An arginine juts from a helix of the target, a YkgJ family cysteine cluster protein from Bacteroidota, and two aspartates of a 90-residue minibinder reach toward it. A second arginine sits next door, and acidic and hydrophobic patches complete the site. All structures and binding outcomes here are computer predictions, not measurements.

Target sequence: MKYQEDLDIAQENKADNKRLGKQMRRTPERKLDEIFHAEHEKAFQDIDCLECANCCKTTSPIFRDVDIKKLAKRFRVKPIQFIDQYLRVDEDEDYVLKLAEPCPFLFDDNSCSVYEDRPRACSEYPHTDRKKMFQIIPLTLTNAEICPAASRIVEAMRNI

Starting binder: MTDEELDERLDEADEKYPELAEELADKKNLSEEKREKFRKWVSSGNPSAIYSERGYELVFSSEEEADEFYDEAYGKEAVRLREEYFEENQ

Structure prediction before any mutation:
Amino acid sequence: MKYQEDLDIAQENKADNKRLGKQMRRTPERKLDEIFHAEHEKAFQDIDCLECANCCKTTSPIFRDVDIKKLAKRFRVKPIQFIDQYLRVDEDEDYVLKLAEPCPFLFDDNSCSVYEDRPRACSEYPHTDRKKMFQIIPLTLTNAEICPAASRIVEAMRNI
Amino acid sequence: MTDEELDERLDEADEKYPELAEELADKKNLSEEKREKFRKWVSSGNPSAIYSERGYELVFSSEEEADEFYDEAYGKEAVRLREEYFEENQ
Repeated sequence: MKYQEDLDIAQENKADNKRLGKQMRRTPERKLDEIFHAEHEKAFQDIDCLECANCCKTTSPIFRDVDIKKLAKRFRVKPIQFIDQYLRVDEDEDYVLKLAEPCPFLFDDNSCSVYEDRPRACSEYPHTDRKKMFQIIPLTLTNAEICPAASRIVEAMRNI
Repeated sequence: MTDEELDERLDEADEKYPELAEELADKKNLSEEKREKFRKWVSSGNPSAIYSERGYELVFSSEEEADEFYDEAYGKEAVRLREEYFEENQ
């Protein structure tokens, strides 16, 4: 994979994530967001998700009811029909892809067949430019093992 | 304040958020099924839609209302503690 070195670095430094998570948690909320936002912009200037698509190949987003309604409309089916065909309820009672790894909507060129109607979980992934980053520190550290952009962002903060 | 002292005080504040959320669930008279979904959303630490949209919608009419509840229940104390720590460790 093109950005495999970023994922390798995240694995190598995984043992330090407990310390890093505490450092992030101790950072004032607005300052943490500012640091993440700045590093998010830097990472995505260099990373092309069409060259990667690792999250689409290896994970499933959560689909909200609004996401399901948009996709059902796109496919000209009822929401329940979309659910029956593509989704299942996981152990947390969230809708997730019935078959993932890879996502059924991922084309061979890494583009998404439903790009304009992506679930919020996909369109905002890896969630490193949102407000209140302190709420999702554990998730962000986990996403760094999957997303090269998230890895670069987390590694930048590890060196501060 | 030391790193460890901040961590402990943030942990104490975190323990209060589920308690206040249970009080709100009581006030809303949520069924046990809805209450369990609300608890899961609360415990995720993420009131946004990236986890489960249904958590906040069981209790709140908008993400903004959920954020206000979080801020009042936990966020104000956590903000104060982090700012105090940061100023002392400049």

## Swaps at 6, 53 and 82

With Leu6 to Ile, Glu53 to Phe and Arg82 to Tyr, predicted binding is far weaker. In the starting design, first-helix Leu6 rests on target Arg26, and loop residue Glu53 meets target Arg64 and Asp65. Arg82, in the fifth helix, hydrogen-bonds to the target's Arg25 backbone, pairs with its Glu29 and lies against its Pro28 and Phe134. The new design has no reliable pose, so no single swap can be blamed.

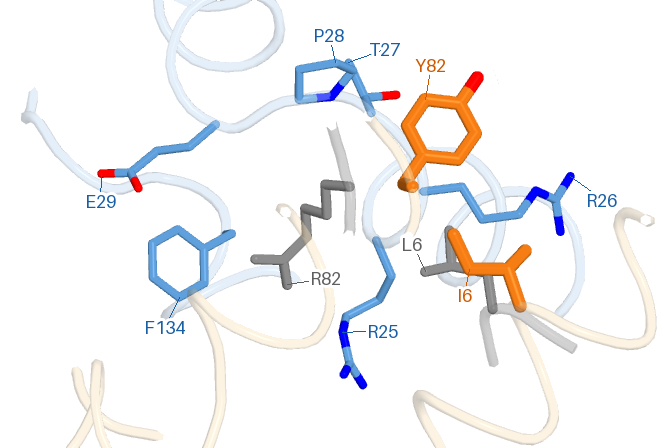
Arg82 to Tyr and Leu6 to Ile near target Arg25 to Glu29 and Phe134, with old side chains gray, new ones orange and target residues blue. Dashes in these pictures mark polar contacts in a single prediction; the description keeps to bonds found in a majority of the models.

## Swaps at 10, 82 and 86

Leu10 to Lys, Arg82 to Tyr and Phe86 to Gly are together expected to reduce affinity sharply. Again, no dependable pose emerges. Lysine may bring an unwelcome positive charge to target Arg25, which Leu10 touches, while glycine removes the fifth-helix ring covering target Pro28 and Lys31.

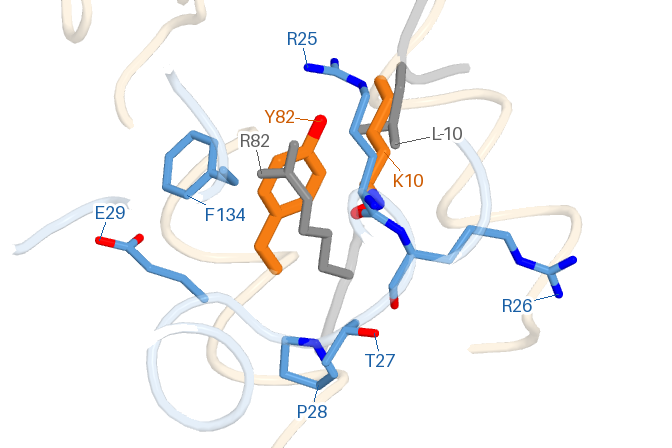
Arg82 to Tyr and Leu10 to Lys, with target Arg25 to Glu29 and Phe134.

## Swaps at 70 and 86

Combining Tyr70 to Arg with Phe86 to Leu makes the modelled interaction much weaker. Tyr70, in the fourth helix, lies against target Phe134, whereas arginine only grazes target Gln135. Leu86 keeps target Pro28 but loses Lys31, and the binder shifts position.

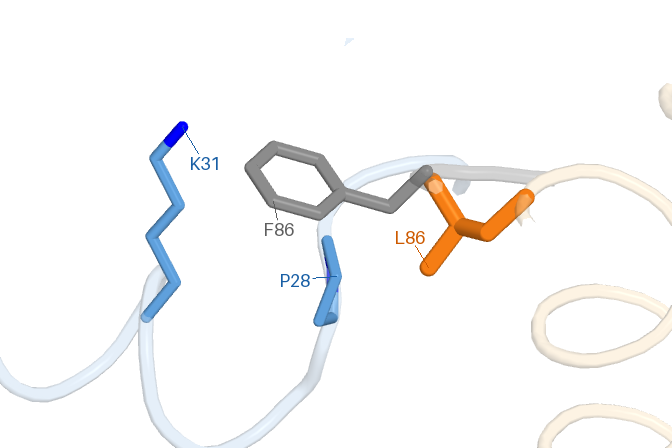
Phe86 to Leu beside target Pro28 and Lys31.

## A swap at 86

Phe86 to Leu alone is expected to hurt. Leucine scarcely reaches target Pro28 and misses Lys31. The penalty is smaller than for the preceding pair, suggesting that Tyr70 to Arg carries its own cost.

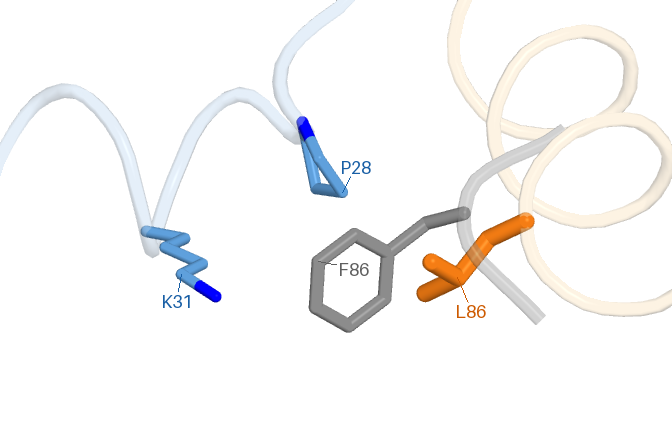
Phe86 to Leu, with target Pro28 and Lys31.

## A swap at 54

With Arg54 to Leu, the design is predicted to bind more weakly. This third-helix residue trades a salt bridge with target Asp65 for contact with target Ala121. The pose moves, and the binder's Ile50 and Tyr51 let go of target His127 and Leu139. The charge pair probably helps position this region.

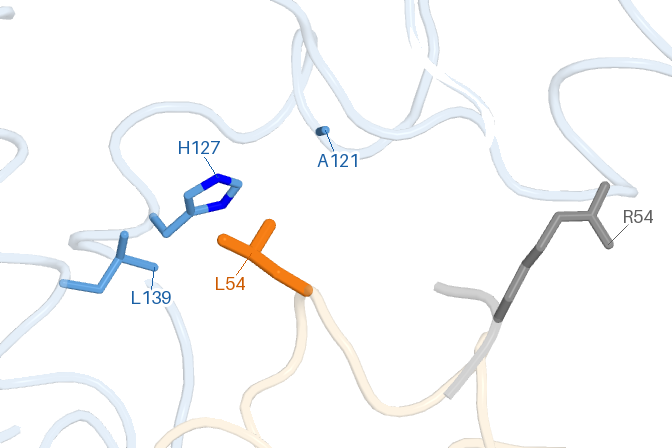
Arg54 to Leu near target Ala121, His127 and Leu139, with the old binder laid onto the new pose.

## Swaps at 37 and 82

Lys37 to Asn plus Arg82 to Phe leaves predicted binding far weaker. No trustworthy pose remains. Asparagine cannot reproduce the second helix's salt bridge from Lys37 to target Glu93, and phenylalanine lacks arginine's hydrogen-bonding groups. The starting binder remains the best design so far.

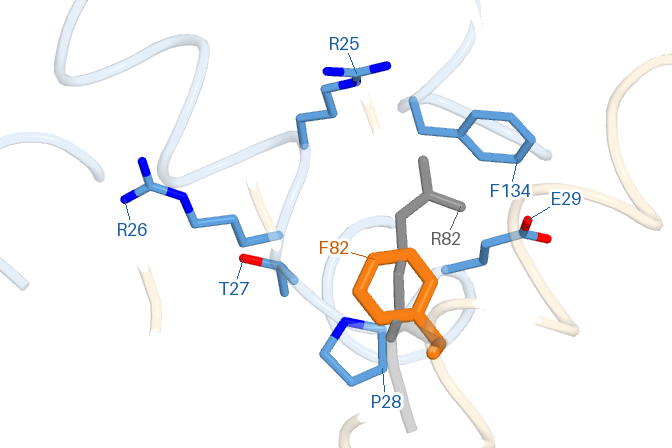
Arg82 to Phe, laid onto the earlier pose, with target Arg25 to Glu29 and Phe134.

## Swaps at 14 and 18

Asp14 to Glu and Pro18 to Arg, both in the first helix, are expected to enhance affinity. Glu14 keeps the salt bridge to target Arg25, perhaps more comfortably given its longer reach, and the binder's Arg82 now touches target Arg26. Neither residue at 18 contacts the target steadily, though replacing proline could stabilize the helix. The credit cannot be divided, and both swaps enter the best design so far.

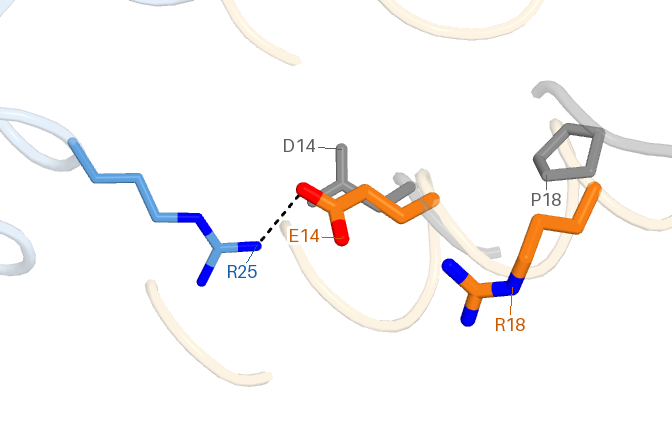
Asp14 to Glu and Pro18 to Arg, with target Arg25.

## Swaps at 70, 74 and 82

After Tyr70 to His, Tyr74 to Trp and Arg82 to Tyr, the modelled interaction gets much weaker. The contacts at stake are Tyr70's with target Phe134 and Gln135, loop residue Tyr74's faint one with target Arg25, and Arg82's network. As with every aromatic tried at 82, no convincing pose appears. That implicates losing the arginine, although it is never swapped alone.

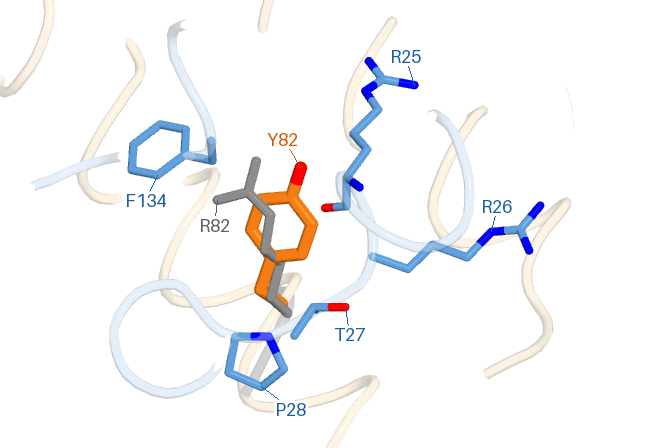
Arg82 to Tyr, laid onto the earlier pose, with target Arg25 to Pro28 and Phe134.

## Swaps at 14, 46 and 86

Glu14 to Gln, Asn46 to Phe and Phe86 to Ser leave predicted binding about the same. Gln14 replaces the salt bridge to target Arg25 with a hydrogen bond, loop position 46 moves from target Gln135 to Ile136, and Ser86 still touches target Pro28. Gains may offset losses, but a ring at 86 is evidently not indispensable. None of these swaps is kept.

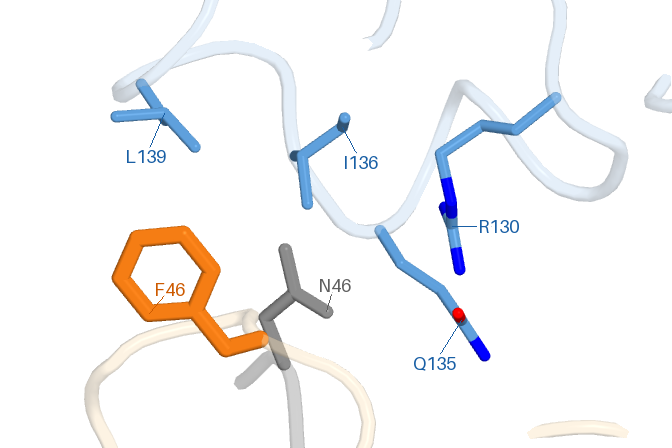
Asn46 to Phe among target Arg130, Gln135, Ile136 and Leu139.

## Swaps at 61 and 86

Ser61 to Asn with Phe86 to Leu is expected to reduce affinity. Loop position 61 has no lasting target contact either way, and Leu86 holds target Pro28 without Lys31. Leucine is the likely cause, since it also hurts alone, but serine loses Lys31 too, so that contact is an incomplete explanation.

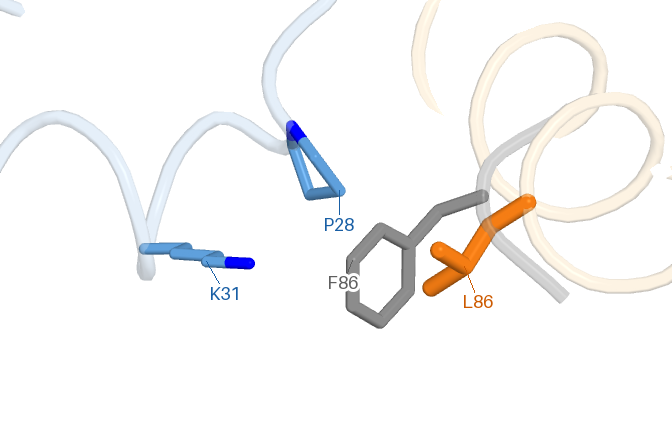
Phe86 to Leu next to target Pro28 and Lys31.

## Swaps at 29, 37 and 49

With Asn29 to Gly, Lys37 to Leu and Ala49 to Gly, the design is predicted to bind more tightly. Leu37 lies against target Asp92 and Glu93, while the binder's Lys34 takes over the salt bridge to Glu93, plausibly adding packing without sacrificing charge pairing. Of the loop glycines, Gly29 makes no steady contact and Gly49 just brushes target Arg120. Their separate effects are unknown, and all three swaps join the best design so far.

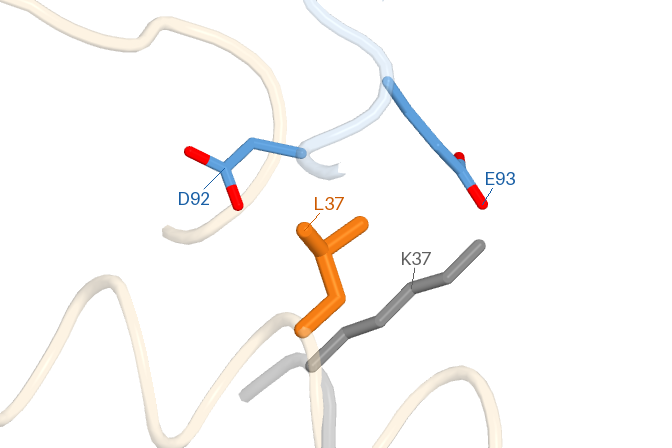
Lys37 to Leu against target Asp92 and Glu93.

## A swap at 79

Val79 to Asp makes predicted binding stronger. Valine simply rests on target Glu29, while aspartate keeps that contact and hydrogen-bonds to its backbone. Along the same fifth helix, Arg82 gains target Thr27 and Glu83 gains target Pro28. These additions seem to outweigh having two negative charges close together, and Asp79 is carried forward.

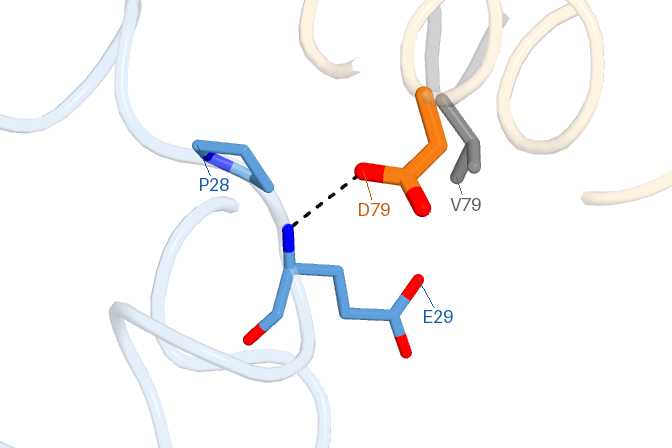
Val79 to Asp beside target Pro28 and Glu29.

## Swaps at 7, 14 and 53

Together, Asp7 to Thr, Glu14 to Tyr and Glu53 to Arg are expected to hurt. The first helix loses salt bridges to target Arg26 and Arg25, leaving only glancing contacts. Arg53 pairs with target Asp65 and hydrogen-bonds to target Tyr95, but backbone hydrogen bonds to target Asp94, Gln135 and Leu139 disappear. The new bonds apparently cannot repay those losses.

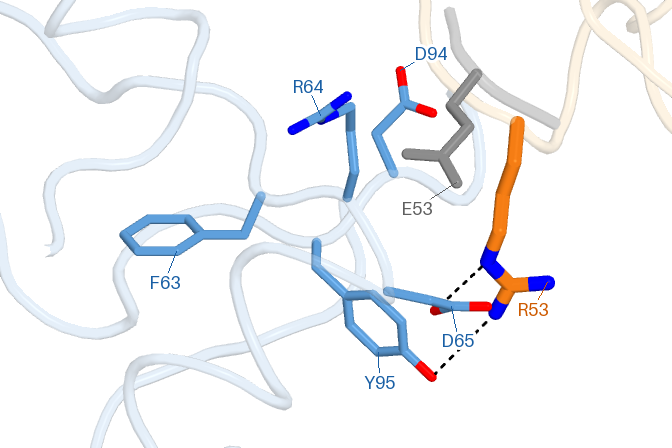
Glu53 to Arg among target Phe63, Arg64, Asp65, Asp94 and Tyr95.

## A swap at 47

Pro47 to Ala leaves the modelled interaction essentially unchanged. This loop proline has no steady contact in the best design so far, and alanine only skims target Gln135. The binder's Ile50 gains target Ile136 without evident benefit, and the proline stays.

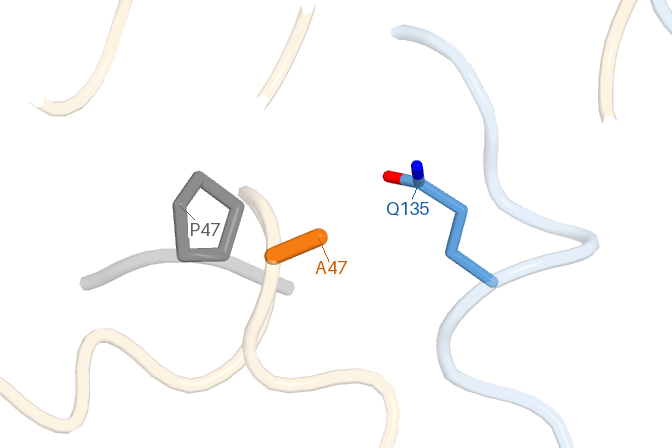
Pro47 to Ala near target Gln135.

## A swap at 10

Leu10 to Gln is expected to make little difference to affinity. Glutamine still lies against target Arg25 and adds a hydrogen bond to its backbone, but the binder's Arg82 moves its own bond from there to target Thr27. Binder Tyr74 likewise replaces Tyr70 on target Phe134. Contacts seem mostly to be exchanged, and Leu10 is retained.

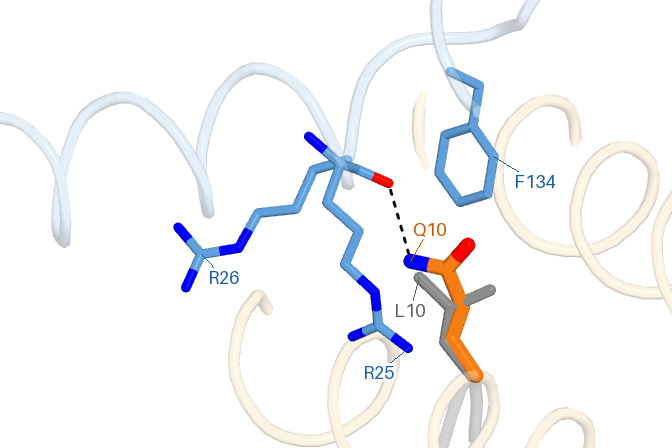
Leu10 to Gln, with target Arg25, Arg26 and Phe134.

## What the target wants

The best design overall carries Asp14 to Glu, Pro18 to Arg, Asn29 to Gly, Lys37 to Leu, Ala49 to Gly and Val79 to Asp. It has a confidently modelled interface and is predicted to bind far more tightly than the starting binder.

Final binder: MTDEELDERLDEAEEKYRELAEELADKKGLSEEKRELFRKWVSSGNPSGIYSERGYELVFSSEEEADEFYDEAYGKEADRLREEYFEENQ

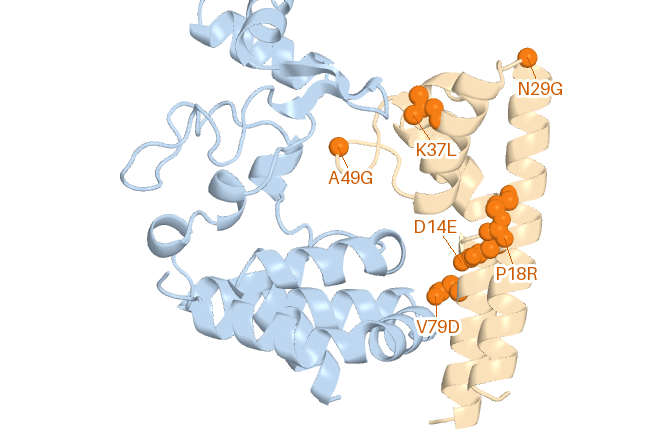
The final complex, with the target pale blue, the binder pale orange and side chains that differ from the start as orange spheres.

The predictions favor an acidic first helix, with Asp3 and Asp7 facing target Arg26, and Asp11 and Glu14 facing target Arg25. On the fifth helix, they favor Arg82 reaching the target's Arg25 backbone, Asp79 accepting a backbone hydrogen bond from target Glu29, and phenylalanine over leucine at 86. Binder Tyr70 supplies an aromatic partner for target Phe134.

The target's acidic residues call for positive partners: Arg54 for Asp65, Lys40 for Asp92 and Lys34 for Glu93, with the binder's Leu37 packing alongside. Binder positions 10 and 47 tolerate glutamine and alanine, respectively. The predictions argue against aromatics at 82, arginine at 70, leucine at 54 and stripping acids from the first helix, though only the swap at 54 among these is tested alone.